User: What surface of the target does this minibinder cover? The target is a putative transmembrane protein from Alphaproteobacteria, possibly just one domain of it.

Target sequence: MLSALNTARRSDGQGPLVISESLCRAALSHARDLAGQGLVGHRGTDGSTPAMRAPRTGFDGRVLGEVVARAPDHEVSVLRDWLDQPESRAVLLDPQARQMGVARHVTPDGMGWWVLLVGTGGDQG

Starting binder sequence: QRPRHDISVWAPPEVLRRHLRELRRRRPPNAAAARRAERLVARIEELIDRGEEAMALYRELAYVYEQ

Predicted starting complex, target first:
């Protein structure tokens, strides 16, 4: 995911992202929450937004956006689908973005929930 | 696969407004496209203020600038 997104960012004239472990933990927690809800969205069951969730895992920067997807776990088009939608593309290619976190949670029926967060001003890991 | 609920995007309102301003810096191909773009921008800003989804309108705006 990171390498493919950084390729798209470079083609758009943007700087690369680095992985934030804190954003990855926040992404995994939300992916599990979405799977429990059986839906695609940005609100946790506790009413939280992505900006509220990221500090909980230690991210000390500013969240610039979140993209989510639901697809079978063997699906390889998630990043392409996000980049083909203009608003999610704008989040993923944001010139201010410096960090990302990504996670996938797969339920026993083979359905996957992908969550990707982008942020700025955080630690490099 | 369910297309309309397979993906979703979120950003803070100030980030969405910045992205909208960046799109508006592009040159529309003609005066009719410029007028359409301004109407779409106004609708998108209204949806952002109300906290509503603007993804379809944002897509339409991007297509206006691709002509």
């Amino acid at each position: 995911m990171l390498s493919a997104l950084n390729t798209a960012r470079r083609s758009d004239g943007q700087g690369p992202l680095v992985i934030s472990e804190s954003l990855c933990r926040a992404a995994l927690s939300h992916a599990r929450d979405l799977a429990g809800q059986g839906l695609v969205g940005h609100r946790g069951t506790d009413g939280s937004t992505p900006a509220m969730r990221a500090p909980r895992t230690g991210f000390d920067g500013r969240v610039l956006g979140e993209v989510v997807a639901r697809a079978p776990d063997h699906e390889v088009s998630v990043l392409r689908d996000w980049l083909d939608q203009p608003e999610s593309r704008a989040v993923l290619l944001d010139p201010q973005a410096r960090q990302m976190g990504v996670a996938r949670h797969v339920t026993p029926d083979g359905m996957g929930w992908w969550v990707l967060l982008v942020g700025t001003g955080g630690d490099q890991g | 696969q369910r297309p309309r609920h397979d993906i979703s995007v979120w950003a803070p309102p100030e980030v969405l407004r910045r992205h909208l301003r960046e799109l508006r810096r592009r040159r529309p191909p003609n005066a009719a496209a410029a007028r359409r773009a301004e109407r779409l921008v106004a609708r998108i800003e209204e949806l952002i203020d109300r906290g509503e989804e603007a993804m379809a309108l944002y897509r339409e705006l991007a297509y206006v600038y691709e002509q």

Advisor: It covers an exposed strand edge and the neighboring helices and loops. A binder strand pairs with the target's strand around E66 to R70, while two binder helices lie against the stretch from Q85 to Q96. All structures and binding effects here are computed rather than measured, so they may be mistaken.

User: What does D6R/P12L do to the binder?

Advisor: Binder D6 shares a backbone hydrogen bond with target R70, and P12, just past the binder strand, rests on target L64. This candidate is predicted to boost binding and becomes the running best. R6 keeps the backbone bond and reaches target V40, while L12 adds a backbone bond to L64. Leucine has the amide hydrogen that proline lacks, which may extend the strand pairing, though neither substitution is tested alone.

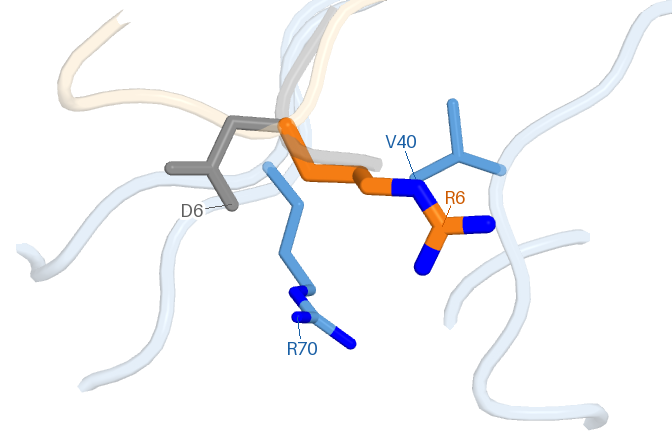
D6R is shown near target V40 and R70, with the old side chain gray, the new one orange and target residues blue. The close-ups each come from a single predicted structure, whose polar contacts are dashed; the discussion ignores those that don't recur across predictions.

User: What about V9I/Y58L?

Advisor: V9, on the binder strand, nestles among target V67, E87, S88 and V91. Y58, on the third helix, lies against target P86, E87 and A90. The pair scores below the running best and is dropped. I9 loses V91, and L58 has no lasting hold on the target. Either crowding at position 9 or removal of the broad aromatic ring could be responsible.

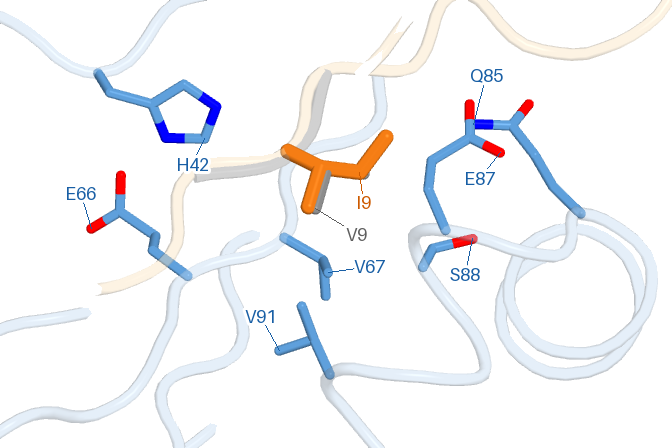
V9I is shown with target V67, E87, S88 and V91.

User: And H5L by itself?

Advisor: H5, in the loop before the binder strand, touches target A71 and hydrogen-bonds to D81. Predicted binding is about unchanged, so histidine stays. L5 only leans on D81, suggesting that the hydrogen bond contributes little.

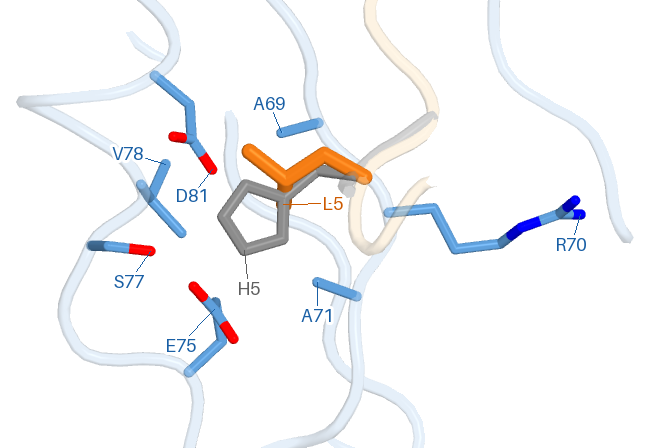
H5L is shown beside target A71 and D81.

User: How does V9F/E14Y/M55Y fare?

Advisor: Binder V9 sits against target V67 and V91, E14 on the first helix forms a salt bridge with target R62, and M55 on the third touches target E87. These substitutions are expected to hurt badly and are not kept. Y14 trades the salt bridge for target L64, D94 and Q96, Y55 makes no stable contact, and F9 loses V67 and V91. The ring at position 9 may be too large, but the blame cannot be divided.

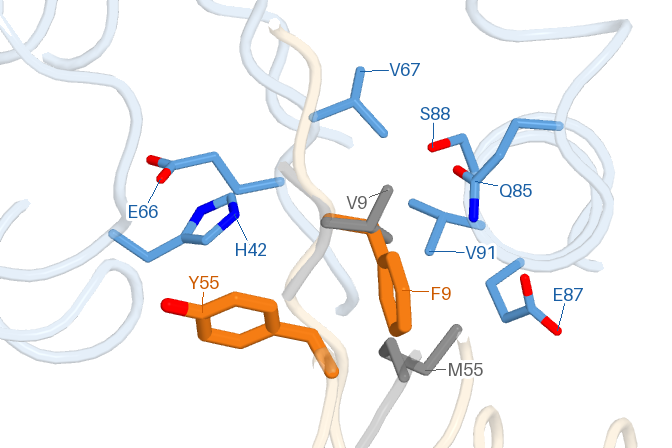
V9F and M55Y are shown with target V67, E87, S88 and V91.

User: What happens with R4I/R6M/A62P?

Advisor: Binder R4 has no regular partner, R6 meets target V40 and the R70 backbone, and A62 rests on target P86. The candidate scores far below the running best and is discarded. The contacts hardly explain this: I4 grazes R70, while M6 and P62 retain the old partners. One possibility is that proline distorts the binder's third helix.

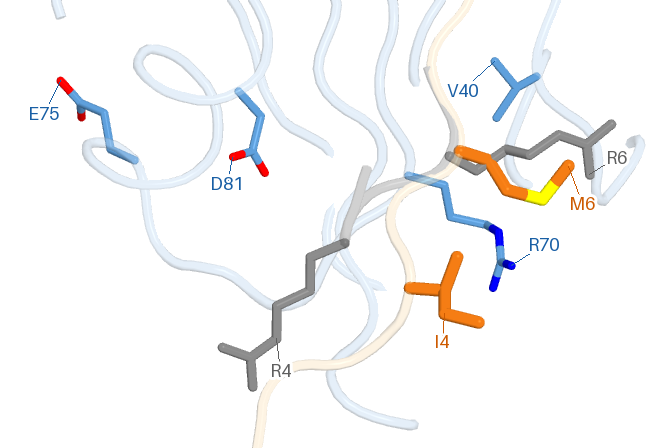
R6M and R4I are shown near target V40 and R70.

User: What does H5R change?

Advisor: It replaces the binder histidine that touches target A71 and bonds to D81. The result scores level with the running best, so H5 remains. R5 keeps both partners and forms a salt bridge with D81. Since leucine also makes little difference, this position seems tolerant, perhaps because water competes for its polar interactions.

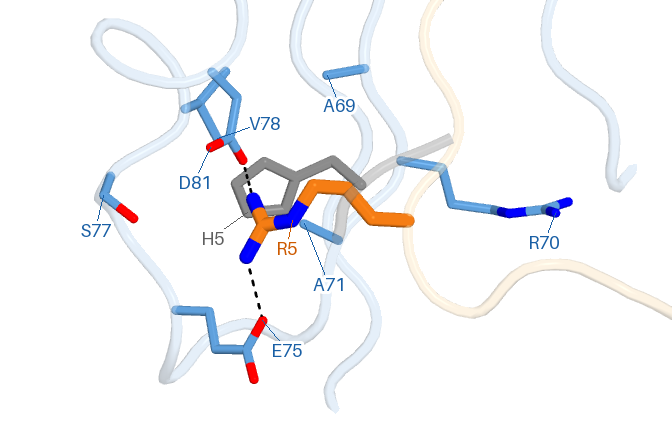
H5R is shown beside target A71 and D81.

User: And A11P/L12P?

Advisor: A11, ending the binder strand, only brushes target L64, G65 and V91, while L12 lies on L64 and bonds to its backbone. The pair is predicted to diminish binding sharply and is set aside. No reliable bound arrangement emerges. The starting design accommodates P12, so the likelier problem is P11, or consecutive prolines, bending the backbone away from the target strand.

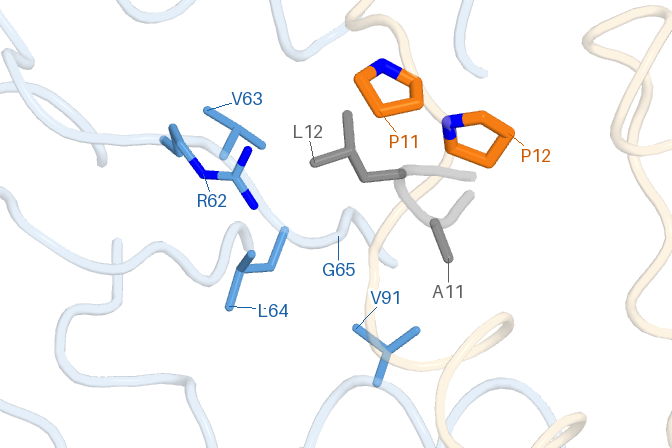
L12P and A11P are shown near target L64, G65 and V91, with the variant laid onto the earlier design's pose.

User: What about G51P?

Advisor: G51, in the binder's third helix, just skims target R43. The substitution is expected to help and is carried into the running best. P51 has no persistent target contact, but binder E52 now touches target H42, and R18 reaches target P95. The effect is probably indirect, with proline perhaps stiffening the backbone near the start of the helix.

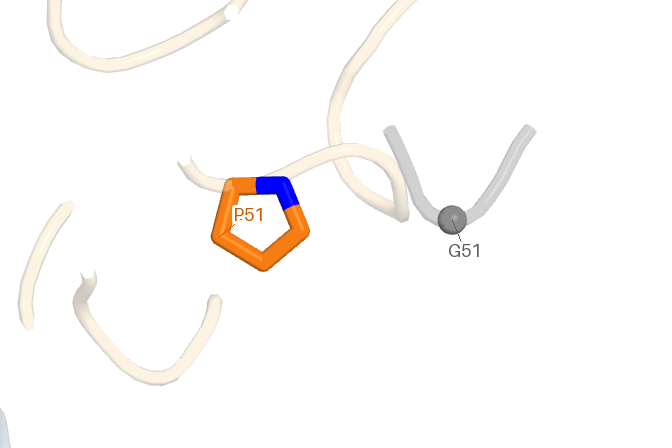
G51P is shown with the old binder laid onto the new pose and no target residue close enough to draw.

User: How does H19Y/A32E compare?

Advisor: H19, on the binder's first helix, hydrogen-bonds to target D94 and the backbone of A90. A32, on the second helix, makes no steady target contact. Together the substitutions score below the running best and are not adopted. Y19 touches target P86 and A90 without either hydrogen bond, E32 stays off the interface, and binder Y58 loses target P86 and E87. Those losses may account for the decline.

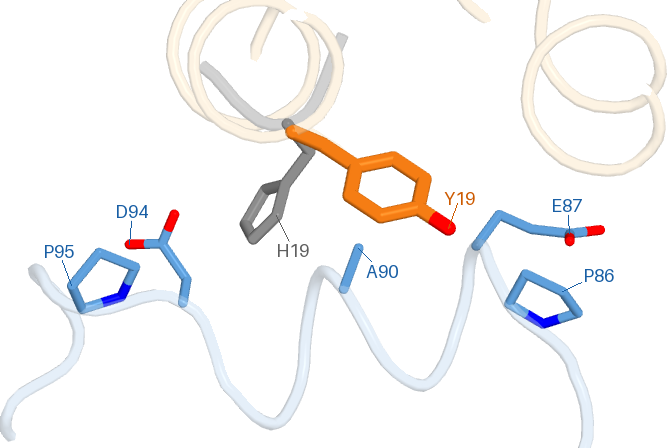
H19Y is shown with target P86, A90 and D94.

User: What does R4Y/E14M/R59E do?

Advisor: Binder R4 is unpartnered, whereas E14 forms a salt bridge with target R62, and R59 forms one with target E87. This combination is predicted to diminish binding greatly and is dropped. Y4 and M14 make only glancing contacts, and E59 puts a negative charge beside E87. Lost charge pairing and added repulsion are plausible causes, though their shares are unknown.

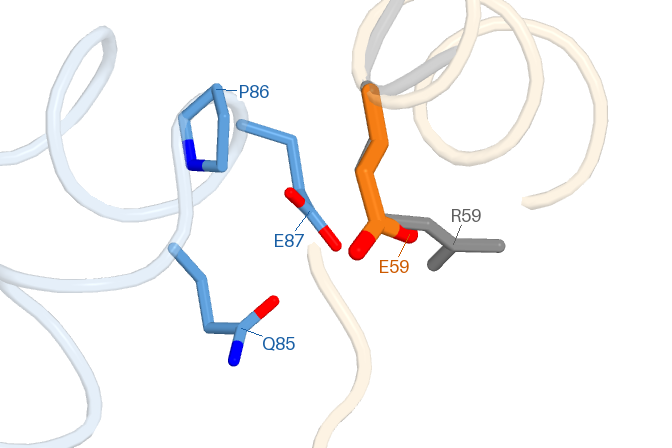
R59E is shown near target Q85, P86 and E87.

User: And H19Y alone?

Advisor: Binder H19 again starts out bonded to target A90 and D94. This candidate scores about even with the running best, which keeps H19. Here Y19 preserves both hydrogen bonds and also lies against target V91, so tyrosine seems an adequate stand-in. The earlier decline therefore appears to depend on A32E being present.

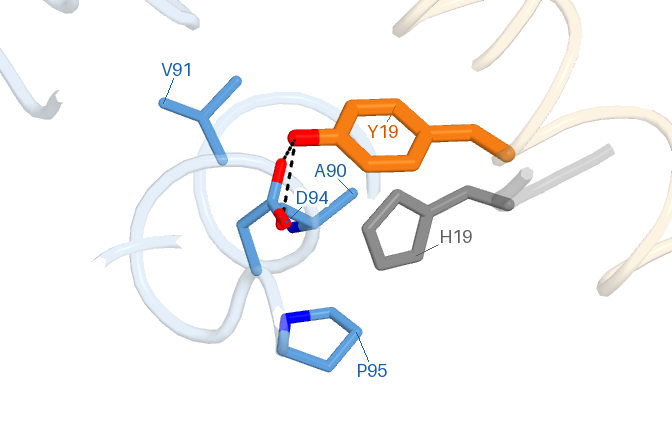
H19Y is shown with target A90, V91 and D94.

User: What about I7L/V9Y/A62V?

Advisor: Binder I7 rests on target W82, V9 sits among target V67, E87, S88 and V91, and A62 touches target P86. The set is expected to hurt severely and is left behind. L7 adds target A69, D81 and Q85, and V62 keeps P86, but Y9 loses V67, S88 and V91. As with phenylalanine, the ring may not fit where valine does, although it is not tested separately.

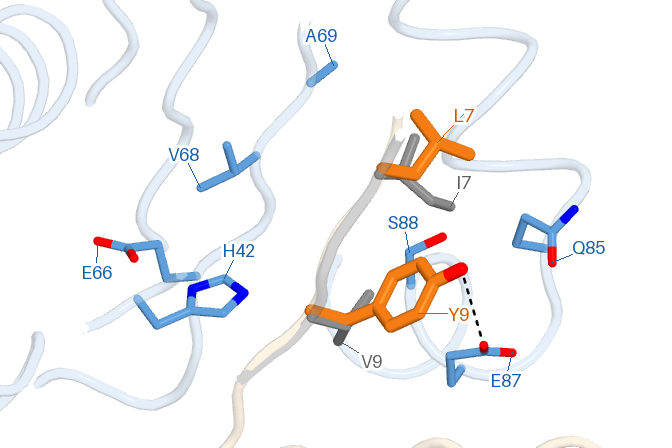
V9Y and I7L are shown with target A69, Q85, E87 and S88.

User: How does R18V/M55F/R59F turn out?

Advisor: Binder R18 forms a salt bridge with target D94 and lies along P95 and Q96. M55 and R59 both touch target E87, the arginine through a salt bridge. The candidate falls far below the running best in score and is discarded. Its placement on the target is too uncertain to read contacts from. Offering only hydrophobic side chains to these acidic residues probably removes important anchors.

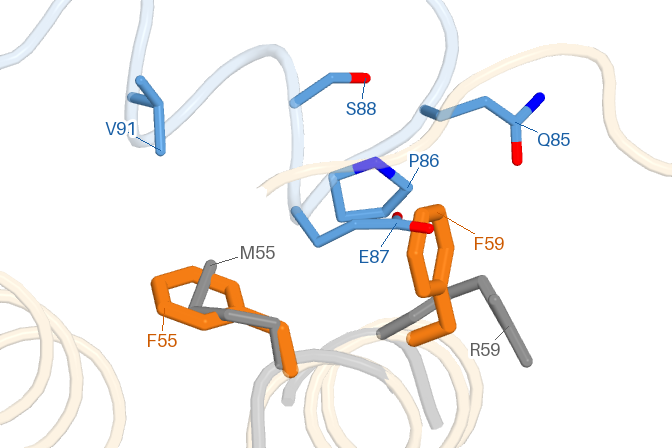
R59F and M55F are shown near target P86 and E87, with the variant laid onto the earlier design's pose.

User: And H19Y/A32E/A62V?

Advisor: Binder H19 bonds to target A90 and D94, A32 is off the interface, and A62 rests on target P86. The combination is predicted to boost binding, and all three substitutions enter the running best. Y19 makes both hydrogen bonds and touches target V91, E32 remains unengaged, and V62 sits on P86. Only A62V separates this from H19Y/A32E, so valine appears helpful in this setting. It may cover the proline ring better, though the contacts do not settle that.

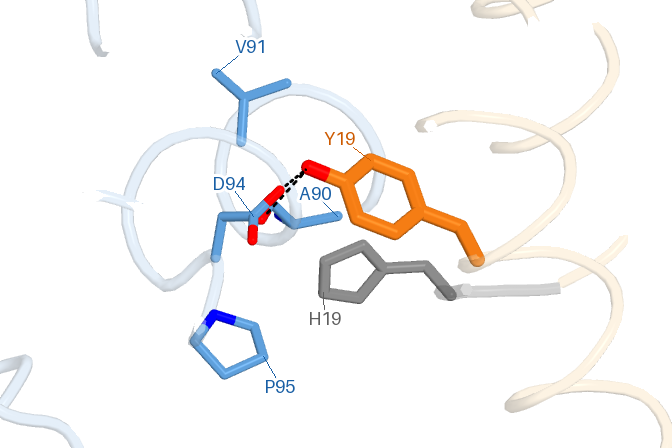
H19Y is shown among target A90, V91, D94 and P95.

User: What does R18K/Y19F do?

Advisor: Binder R18 pairs with target D94 and both bonds to and lies along Q96, while Y19 hydrogen-bonds to target A90 and D94. These substitutions are expected to hurt, so neither is kept. K18 retains the salt bridge and hydrogen bond but loses the packing against Q96. F19 touches A90 and V91 but lacks a hydroxyl for hydrogen bonding. Either loss could matter.

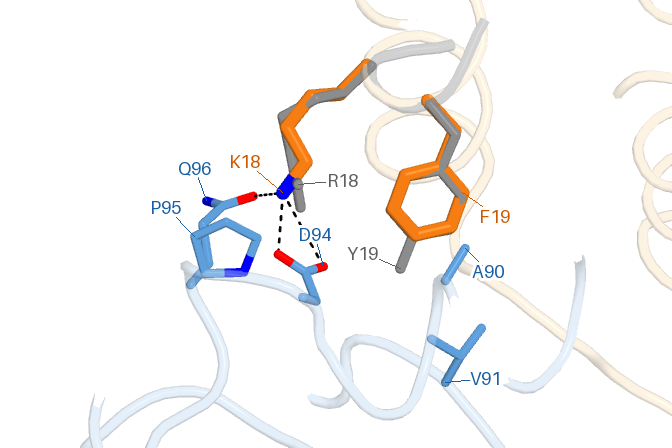
Y19F and R18K are shown with target A90, V91, D94 and Q96.

User: What about P3K/Y19E?

Advisor: P3, near the binder's N-terminus, touches target M111, and Y19 spans target A90, V91 and D94. The pair scores below the running best, which stands. K3 gives up M111 and merely grazes target Q85, while E19 keeps only A90. Glutamate is probably a poor neighbor for acidic D94, though losing the proline may also contribute.

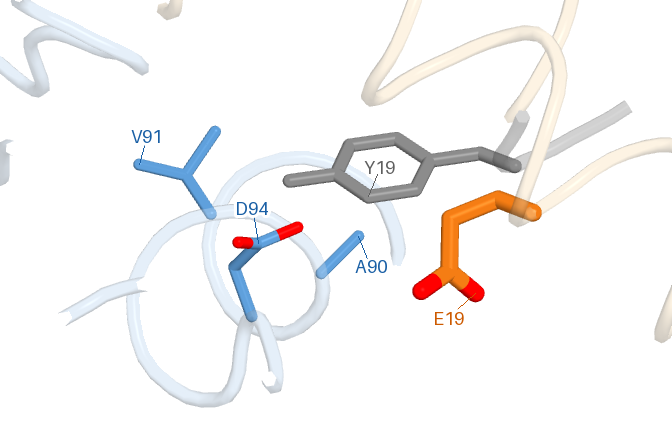
Y19E is shown with target A90, V91 and D94.

User: How does R6F/W10Y/Y19D fare?

Advisor: Binder R6 lies against target V40 and the like-charged R70. W10 covers target H42, P50, V63, G65 and E66, and Y19 bonds to target A90 and D94. The candidate is predicted to diminish binding markedly and is not kept. F6 retains its partners, the smaller Y10 loses V63, and D19 hardly reaches A90. A short acid seems ill suited to position 19, but the other substitutions may share the cost.

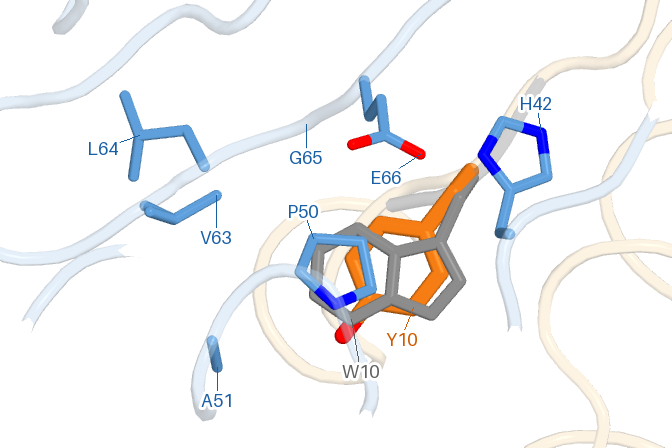
W10Y is shown with target H42, P50, V63, G65 and E66.

User: Which design is best overall?

Advisor: The one carrying D6R/P12L/H19Y/A32E/G51P/A62V. It scores far above the starting design, and its interface is predicted with confidence.

Final binder sequence: QRPRHRISVWALPEVLRRYLRELRRRRPPNAEAARRAERLVARIEELIDRPEEAMALYRELVYVYEQ

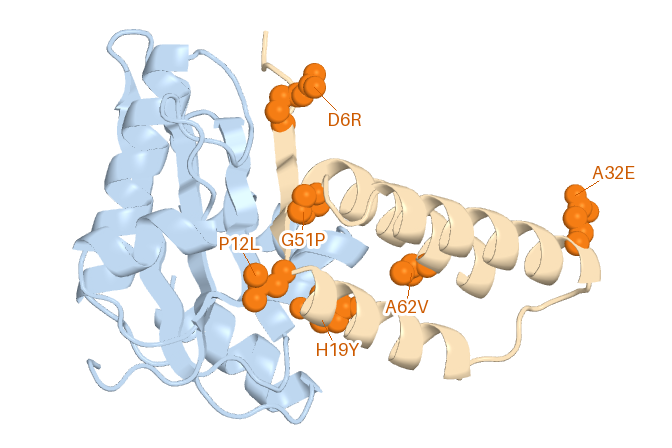
The whole final complex is shown with the target pale blue, the binder pale orange and side chains that differ from the start as orange spheres.

User: What does this target want from a binder?

Advisor: The predictions favor a strand at binder positions 6 to 12 that pairs with the backbone of target R70, V68, E66 and L64. The best design has compact valine at 9, broad tryptophan at 10 over target H42 and P50, and leucine at 12, whose backbone can donate a hydrogen bond.

On the helices, they favor complementary charges: binder E14 with target R62, R18 with target D94, and R59 with target E87. Position 19 suits a ring that can hydrogen-bond, either histidine or tyrosine. Valine at binder 62 against target P86 and proline at binder 51 are also favored, while position 5 is tolerant.

They argue against larger residues at 9, acids at 19 or 59, stripping away the salt bridges, and proline at 11 or 62. Those warnings come from combined substitutions, so each is tentative for any single position.